Target, a heavy-metal-associated domain-containing protein from Streptosporangiaceae: MITSTYVVQGMNCQHCVNSITETVGELSGVTGVLVDLPTGTMNVTSPSPVDADTIRQAVEEAGFQVA

Starting antibody Fv, with VH and VL each numbered sequentially: VH: EVQLVQSGAEVKKPGSSVKVSCKASGYTFTDYAMHWVRQAPGQGLEWIGEIDPENLLTNYNQKFKDRATLTVDKSTSTAYMELSSLRSEDTAVYYCARDLNEPGYYGAMDIWGQGTLVTVSS VL: DIQMTQSPSSVSASVGDRVTITCKASQGIYKHLAWYQQKPGKSPKLLIYAADILASGVPSRFSDSGSGTDFTLTISSLQPEDFATYFCQQSFGASITFGGGTKVEIK

The predicted pose of the binder on its target:
């Protein structure tokens, strides 16, 4: 398992990230999504690397931005 | 016993402000976000916003963003909701409600205060 | 904002009846749906969260089914204490929204 870390802008409450967690979590190969709200970071867990542009698109569809 | 106890009913004139308090007991106050929800007489529920007592982040319903202010006092485990520029349509019962704070299931409200009636009349 | 449309607005039923209440979201909300019961003069009480998890102390006659945008609260055998108004609520979006409510009347 590998973990990739992304800085995500616009997350200001815990339930606000429900959409990002669901949208990124449905991506092929993603086995876990963990958001740390104080730091504005998202950790994506997968058995092999997931394409960064695919992750960025999912975050943008959820209404946020990757920094 | 987990409880949220709110301040008493208020009668206000249009244009004034109201500040409702919500004292939490029976749990670690800073572990759970606090929501504020109102209900006009005979009507449904309308979410005003929320505050995280740990990090003081707030999230407001856009309708109330310019008039509502959510704060906490950690030392007394008390949340506050202030609504300014009151109008007659702000007449409602105002509730505080604790977020369940369950990872993966945030936003459900498992404990509610008893409600505070705010009446706005000229 | 995500609109939550409940139907019916009211229902009259007898003790022992199966009652269903529907809630439709204006977009997919995955599992981020809750149901509340509110009796006259009282605060709302959480019944179900995460679309299918019963809150502590809630009788098993309450259940939820559905997917995507369409959710149904079922009371499998209506009891006299189930007279109340029921609300659905989504927490998928940045703003929380509630359905308009369904009043259940027992005869």
């Amino acid at each position: 398992m590998i973990t990739s870390t992304y800085v995500v802008q616009g997350m200001n409450c815990q339930h606000c990230v429900n959409s990002i967690t669901e949208t990124v979590g449905e991506l092929s190969g993603v086995t876990g999504v963990l958001v740390d709200l104080p730091t504005g970071t998202m950790n994506v867990t997968s058995p092999s690397p997931v394409d960064a542009d695919t992750i960025r698109q999912a975050v943008e569809e959820a209404g946020f931005q990757v920094a | 016993e987990v409880q949220l106890v709110q301040s008493g009913a208020e009668v206000k004139k249009p244009g004034s402000s109201v500040k409702v308090s919500c004292k939490a007991s029976g749990y670690t106050f800073t572990d759970y976000a606090m929501h504020w929800v109102r209900q006009a007489p005979g009507q449904g529920l309308e979410w005003i916003g929320e505050i995280d007592p740990e990090n003081l982040l707030t999230n407001y319903n856009q309708k109330f963003k310019d008039r509502a202010t959510l704060t906490v006092d950690k030392s007394t485990s008390t949340a506050y909701m202030e609504l300014s520029s009151l109008r007659s349509e702000d007449t409602a019962v105002y509730y505080c409600a604790r977020d369940l704070n369950e990872p993966g299931y945030y936003g459900a409200m498992d404990i509610w205060g008893q409600g505070t009636l705010v009446t706005v009349s000229s | 904002d995500i609109q939550m449309t409940q139907s019916p607005s009211s229902v009259s039923a007898s003790v022992g009846d199966r009652v269903t209440i529907t809630c439709k979201a204006s977009q997919g909300i995955y599992k981020h749906l809750a149901w509340y019961q509110q009796k006259p003069g009282k605060s709302p009480k959480l019944l179900i969260y995460a679309a299918d998890i019963l809150a502590s102390g809630v009788p098993s006659r309450f259940s939820d089914s559905g997917s995507g945008t369409d959710f149904t609260l079922t009371i499998s055998s209506l009891q006299p204490e189930d007279f109340a108004t029921y609300f659905c609520q989504q927490s998928f979006g940045a703003s929380i929204t509630f359905g308009g409510g369904t009043k259940v009347e027992i005869k």

All structures and binding effects here were predicted by computation, not measured.

## Round 1: VL F92S

VL Phe92, in CDR-L3, rested against the target's helical residues Asn18, Ser19 and Glu22. The predicted affinity of F92S came out behind that of the starting design. Serine only grazed target His15 and Ser19, and VL Tyr30 moved its hydrogen bond from target Glu26 to Thr23. The small side chain probably left too much of the helix uncovered.

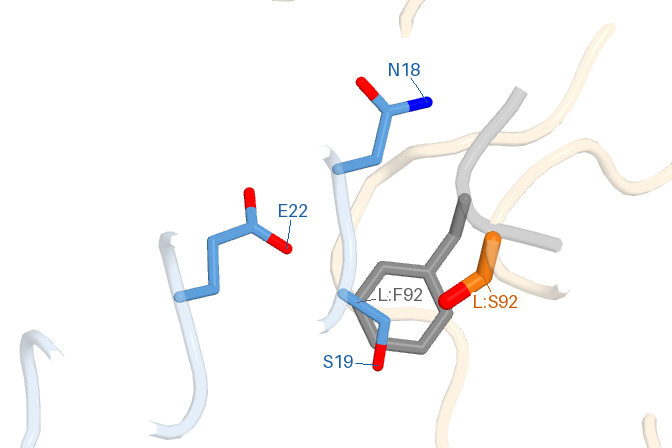
VL F92S, with the old side chain gray, the new one orange, and target Asn18, Ser19 and Glu22 blue. Here and below, any dashes link polar atoms that lie close in one sampled model; a bond that most other predictions lack is treated as absent in the text.

## Round 2: VL F92H

Histidine replaced the same phenylalanine against the target helix. Given F92H, the variant was expected to bind about as well as the starting design, which was retained. Histidine contacted target Ser19 and made a backbone hydrogen bond to it, although hydrogen bonds to target Asn18 were lost elsewhere. A flat aromatic ring, even a polar one, seemed to supply what serine could not.

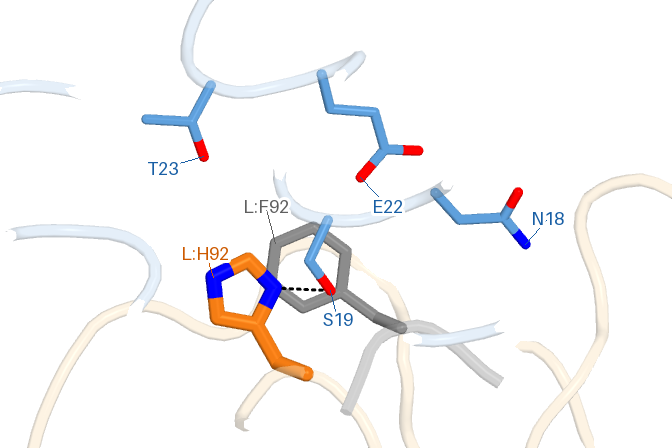
VL F92H beside target Asn18, Ser19, Glu22 and Thr23.

## Round 3: VH Y106H + VL F92Q

VH Tyr106, in CDR-H3, lay against target Gln14 and His15 and made a backbone hydrogen bond to Asn18. It became histidine, while the helix-facing VL Phe92 became glutamine. In predicted binding, this pair underperformed the starting design by a wide margin. No reliable bound arrangement emerged, so new contacts could not be read, and neither substitution could be blamed alone.

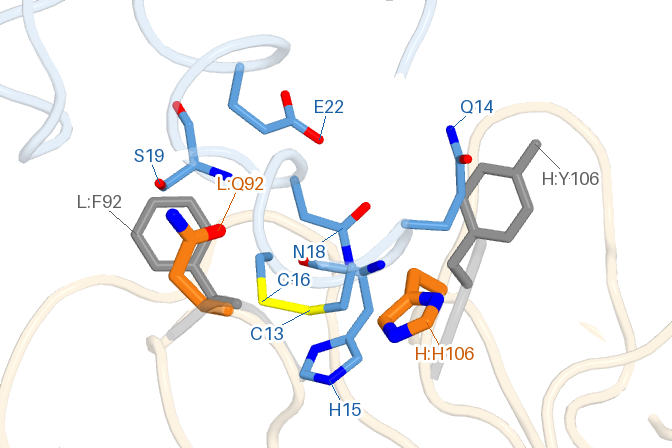
VH Y106H + VL F92Q laid onto the earlier design's pose, near target Gln14, His15, Asn18, Ser19 and Glu22.

## Round 4: VL A94Q

VL Ala94, in CDR-L3, only brushed target His15 and Cys16. With A94Q applied, modelled binding stayed roughly flat, and alanine was kept. Glutamine reached Phe64 in a target loop, but that contact alone was apparently not enough to help.

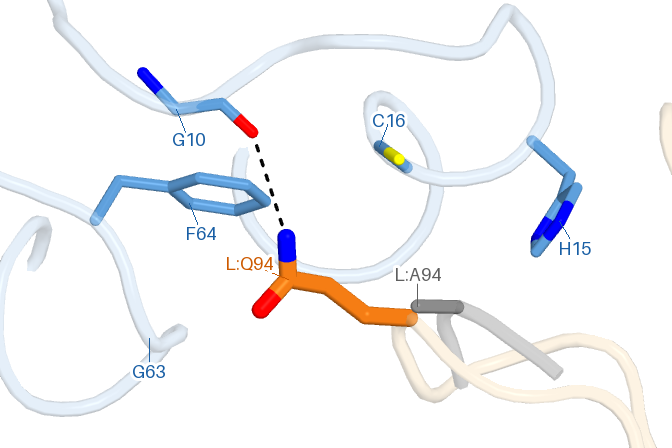
VL A94Q among target Gly10, His15, Cys16 and Phe64.

## Round 5: VH E50D

VH Glu50, in CDR-H2, sat against target Cys13 and His15 and hydrogen-bonded to the histidine. E50D was predicted to be strongly affinity-reducing. The variant could not be placed on the target with confidence. Aspartate keeps the charge but is one methylene shorter, which suggested that reaching target His15 mattered and negative charge alone did not suffice.

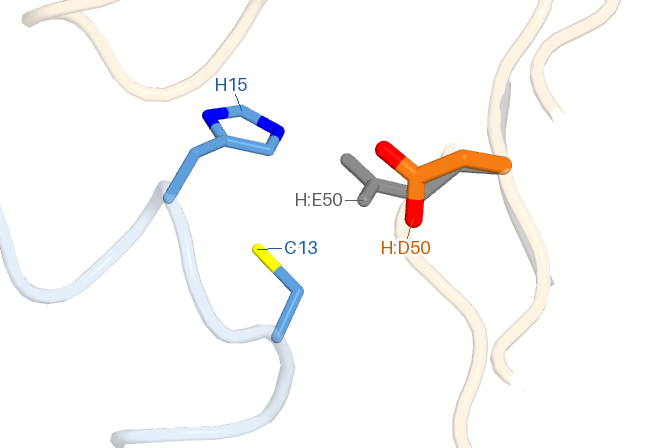
VH E50D laid onto the earlier design's pose, beside target Cys13 and His15.

## Round 6: VL F92N

F92N put a small amide in place of the ring covering target Asn18, Ser19 and Glu22. It appeared to leave predicted affinity lower than the starting design's. Of those partners, asparagine kept only Ser19, and VH Glu50 lost contact with target Cys13. As with serine, the likely cost was the missing ring surface.

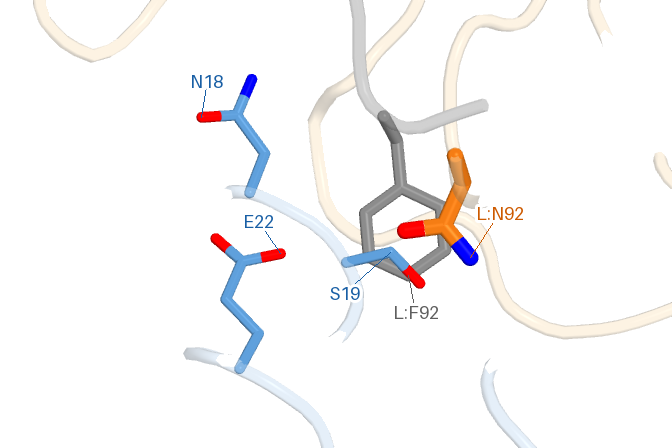
VL F92N facing target Asn18, Ser19 and Glu22.

## Round 7: VH G104D + VL A94K

VH Gly104, in CDR-H3, had no consistent target contact, and VL Ala94 just skimmed target His15 and Cys16. The double variant's predicted affinity came out ahead of the starting design's, making it the best design so far. Both substitutions were carried forward.

VL Lys94 lay against target Phe64 and hydrogen-bonded to target Asn12 and the Gly10 backbone, while VH Asp104 made only glancing contact with target Asn18. Elsewhere, some hydrogen bonds to that asparagine disappeared. Lysine plausibly suited these loops because its hydrocarbon stem could lie along a ring while its amine reached polar groups, but the two substitutions were never separated.

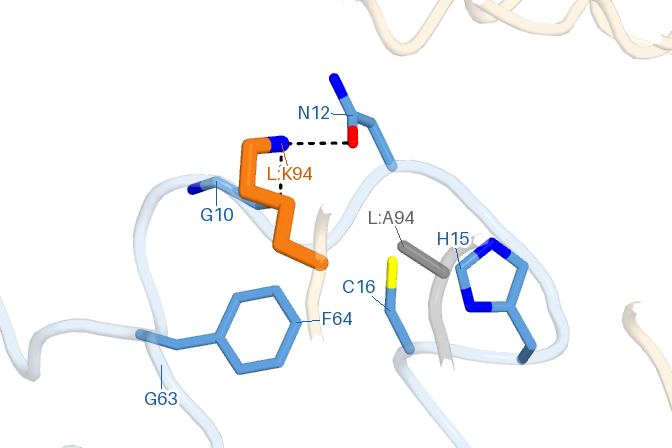
VL A94K with target Gly10, Asn12, His15, Cys16 and Phe64.

## Round 8: VL Y30R

VL Tyr30, in CDR-L1, touched target Glu22, Thr23 and Glu26, hydrogen-bonding to the last. Given Y30R, the variant was expected to surpass the best design so far in binding, and the substitution was kept. Arginine stayed against target Glu22 and formed salt bridges with Glu26 and Glu61. A long, positive side chain probably complemented this acidic patch better than a neutral ring.

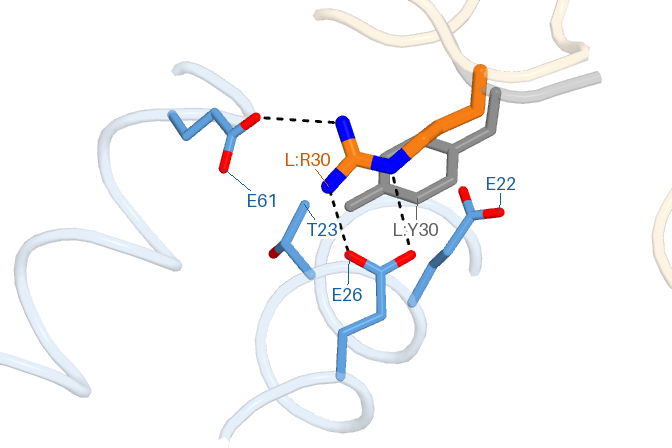
VL Y30R with target Glu22, Thr23, Glu26 and Glu61.

## Round 9: VH D99E

VH Asp99, in CDR-H3, made no lasting contact with the target. D99E outperformed the best design so far in predicted binding and was carried forward. Glutamate lightly touched target Gln14 and His15, VH Glu50 regained its packing against His15, and VH Asn59 lost contact with target Cys13. The extra length may have improved the fit around the target histidine, though such faint contacts explained the gain only partly.

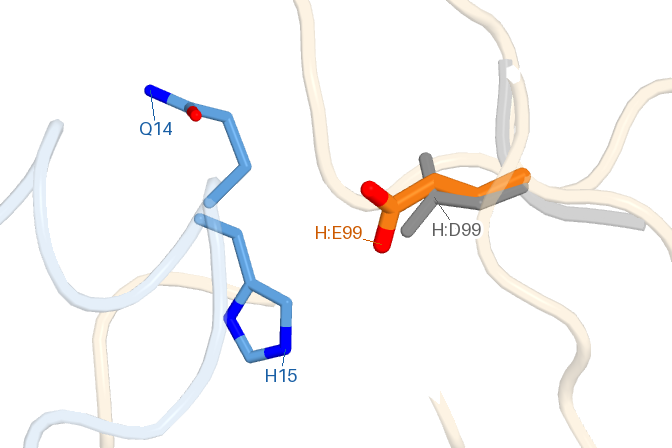
VH D99E near target Gln14 and His15.

## Round 10: VL K31R + VL K94R

VL Lys31, originally salt-bridged to target Glu22, by now had no stable target partner, while VL Lys94 leaned on target Gly10 and Phe64. With both changed to arginine, computed binding stayed about flat, and the lysines remained. VL Arg31 found no partner either, and VL Arg94 kept the Phe64 contact. Preserving charge and a long side chain presumably changed little.

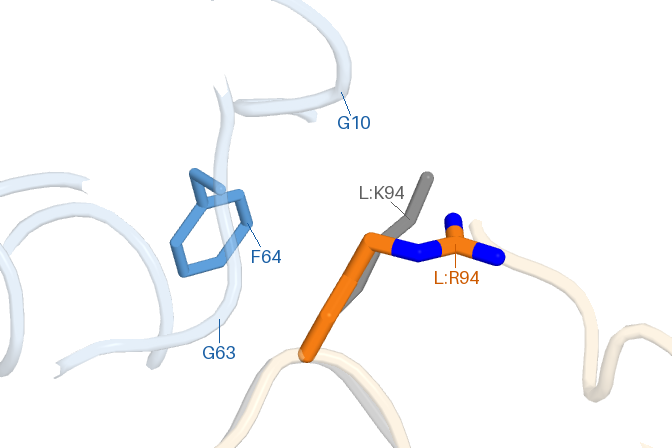
VL K94R beside target Gly10, Gly63 and Phe64.

## Round 11: VL S91I + VL K94N

In CDR-L3, VL Ser91 made a backbone hydrogen bond to target His15, and VL Lys94 contacted target Gly10 and Phe64. The paired substitutions were predicted to be sharply affinity-reducing.

VL Ile91 pressed against target His15 without that bond, and VL Asn94 retained only Phe64. VL Gly93 gained backbone hydrogen bonds, but VL Phe92 lost its bond to target Ser19 and its contact with Thr23. A branched residue at one position, a shorter uncharged one at the other, or both may have shifted the loop.

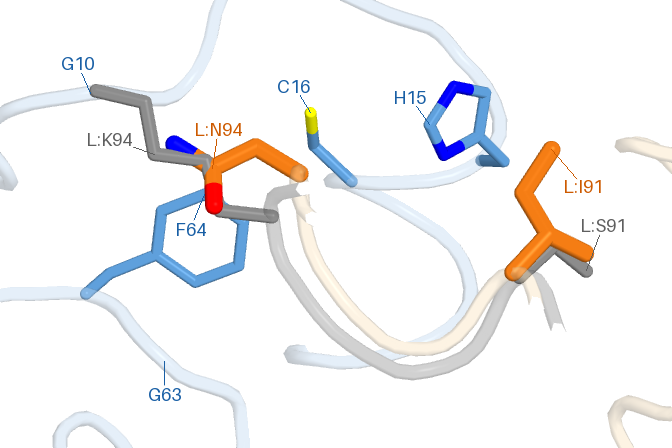
VL S91I + VL K94N with target Gly10, His15, Cys16 and Phe64.

## Round 12: VL K94R

VL Lys94, lying against target Gly10 and Phe64, was changed on its own. K94R seemed to leave predicted affinity where it was and was not adopted. Arginine again contacted target Phe64, suggesting that either long, basic residue could serve.

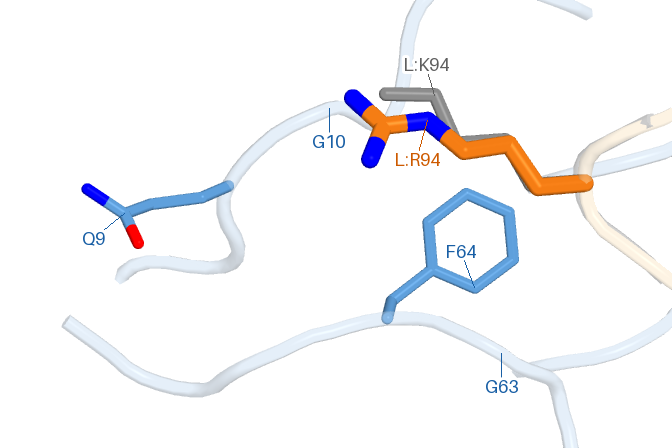
VL K94R near target Gln9, Gly10, Gly63 and Phe64.

## Round 13: VL F92N

In the best design so far, VL Phe92 covered target Ser19, Thr23 and Ala62, with a backbone hydrogen bond to Ser19. Here the predicted affinity of F92N came out far behind. Asparagine merely grazed target Ser19 and Glu22. VL Gln27 and VL Arg30 both lost their bonds to target Glu61, though the arginine gained a salt bridge to Glu22. The ring may have helped seat CDR-L1 too, which would explain a larger penalty than in round 6.

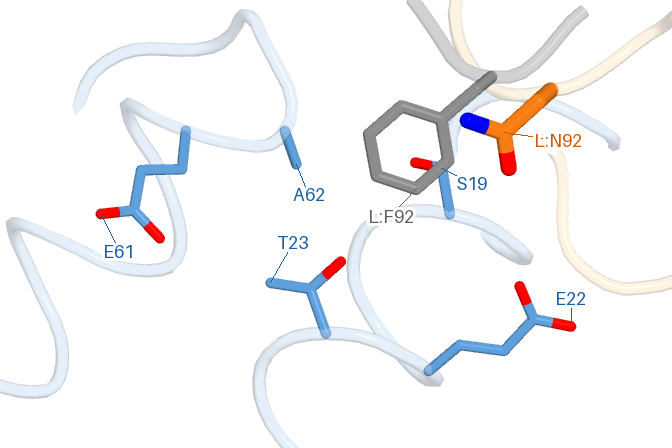
VL F92N with target Ser19, Glu22, Thr23, Glu61 and Ala62.

## Round 14: VH T58I

VH Thr58, in CDR-H2, hydrogen-bonded through its backbone to target Asn12. Given T58I, the variant was expected to roughly equal the best design so far in binding, so threonine stayed. Isoleucine preserved the bond, probably because it did not depend on the side chain.

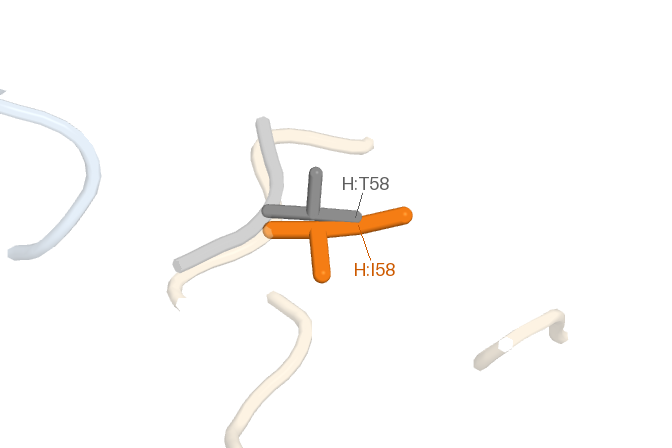
VH T58I, with no target residue close enough to be drawn.

## Round 15: VH E99T + VL H32Y

VH Glu99 brushed target Gln14 and His15, while VL His32, in CDR-L1, touched target Asn18 and Glu22 and hydrogen-bonded to the latter. This pair of substitutions underperformed the best design so far in modelled binding.

VL Tyr32 reproduced the histidine's contacts, but VH Thr99 had no regular target partner. VH Glu50 lost packing against target His15, and the CDR-L1 bonds to target Glu61 disappeared. Shortening VH position 99 may have undone the gain of round 9, though the bulkier tyrosine could also have contributed.

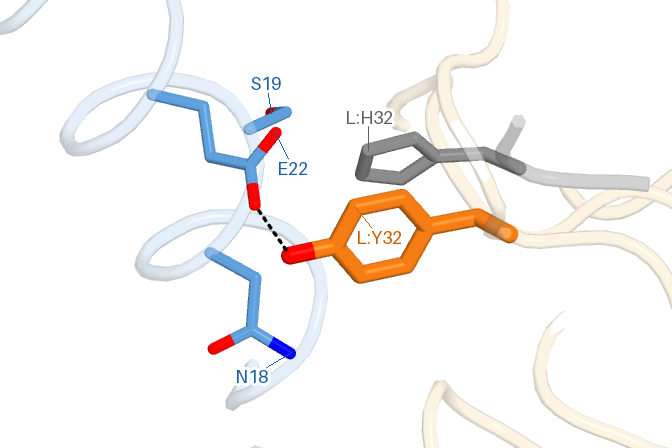
VL H32Y beside target Asn18, Ser19 and Glu22.

## The final design

The overall best came from round 9 and carried VH D99E + VH G104D + VL Y30R + VL A94K. It was predicted to bind far better than the starting design, with a confidently modelled interface.

Final sequence: VH: EVQLVQSGAEVKKPGSSVKVSCKASGYTFTDYAMHWVRQAPGQGLEWIGEIDPENLLTNYNQKFKDRATLTVDKSTSTAYMELSSLRSEDTAVYYCARELNEPDYYGAMDIWGQGTLVTVSS VL: DIQMTQSPSSVSASVGDRVTITCKASQGIRKHLAWYQQKPGKSPKLLIYAADILASGVPSRFSDSGSGTDFTLTISSLQPEDFATYFCQQSFGKSITFGGGTKVEIK

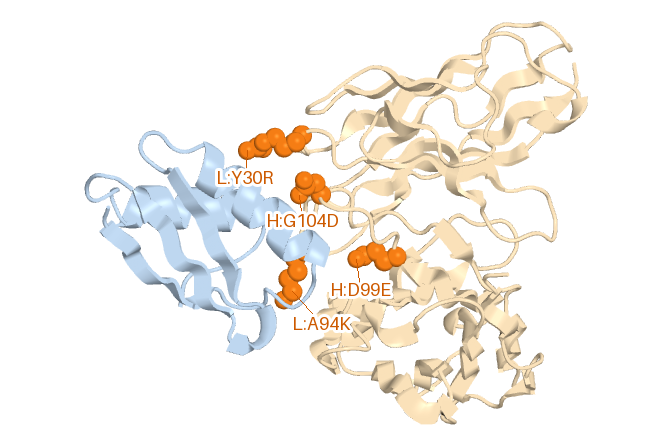
The final complex, with the target pale blue, the binder pale orange and side chains that differ from the start as orange spheres.

## What the predictions favored

Around target His15, the predictions favored glutamate over the shorter aspartate at both VH 50 and VH 99. VH Tyr106, VL Ile96 and the VL Ser91 backbone completed that site, though none was tested alone. Along the helix at target Ser19, they favored an aromatic ring at VL 92, with histidine matching phenylalanine in the starting design.

Arginine at VL 30 suited target Glu26 and Glu61. Lysine or arginine at VL 94 suited the loop around target Phe64, with the caveat that lysine's predicted gain came together with VH Asp104. VH 58 and VL 31 tolerated the substitutions tried.

The predictions argued against shortening VH Glu50 or placing small polar residues at VL 92. They also disfavored VH Y106H + VL F92Q, VL S91I + VL K94N and VH E99T + VL H32Y, each tested only as a pair.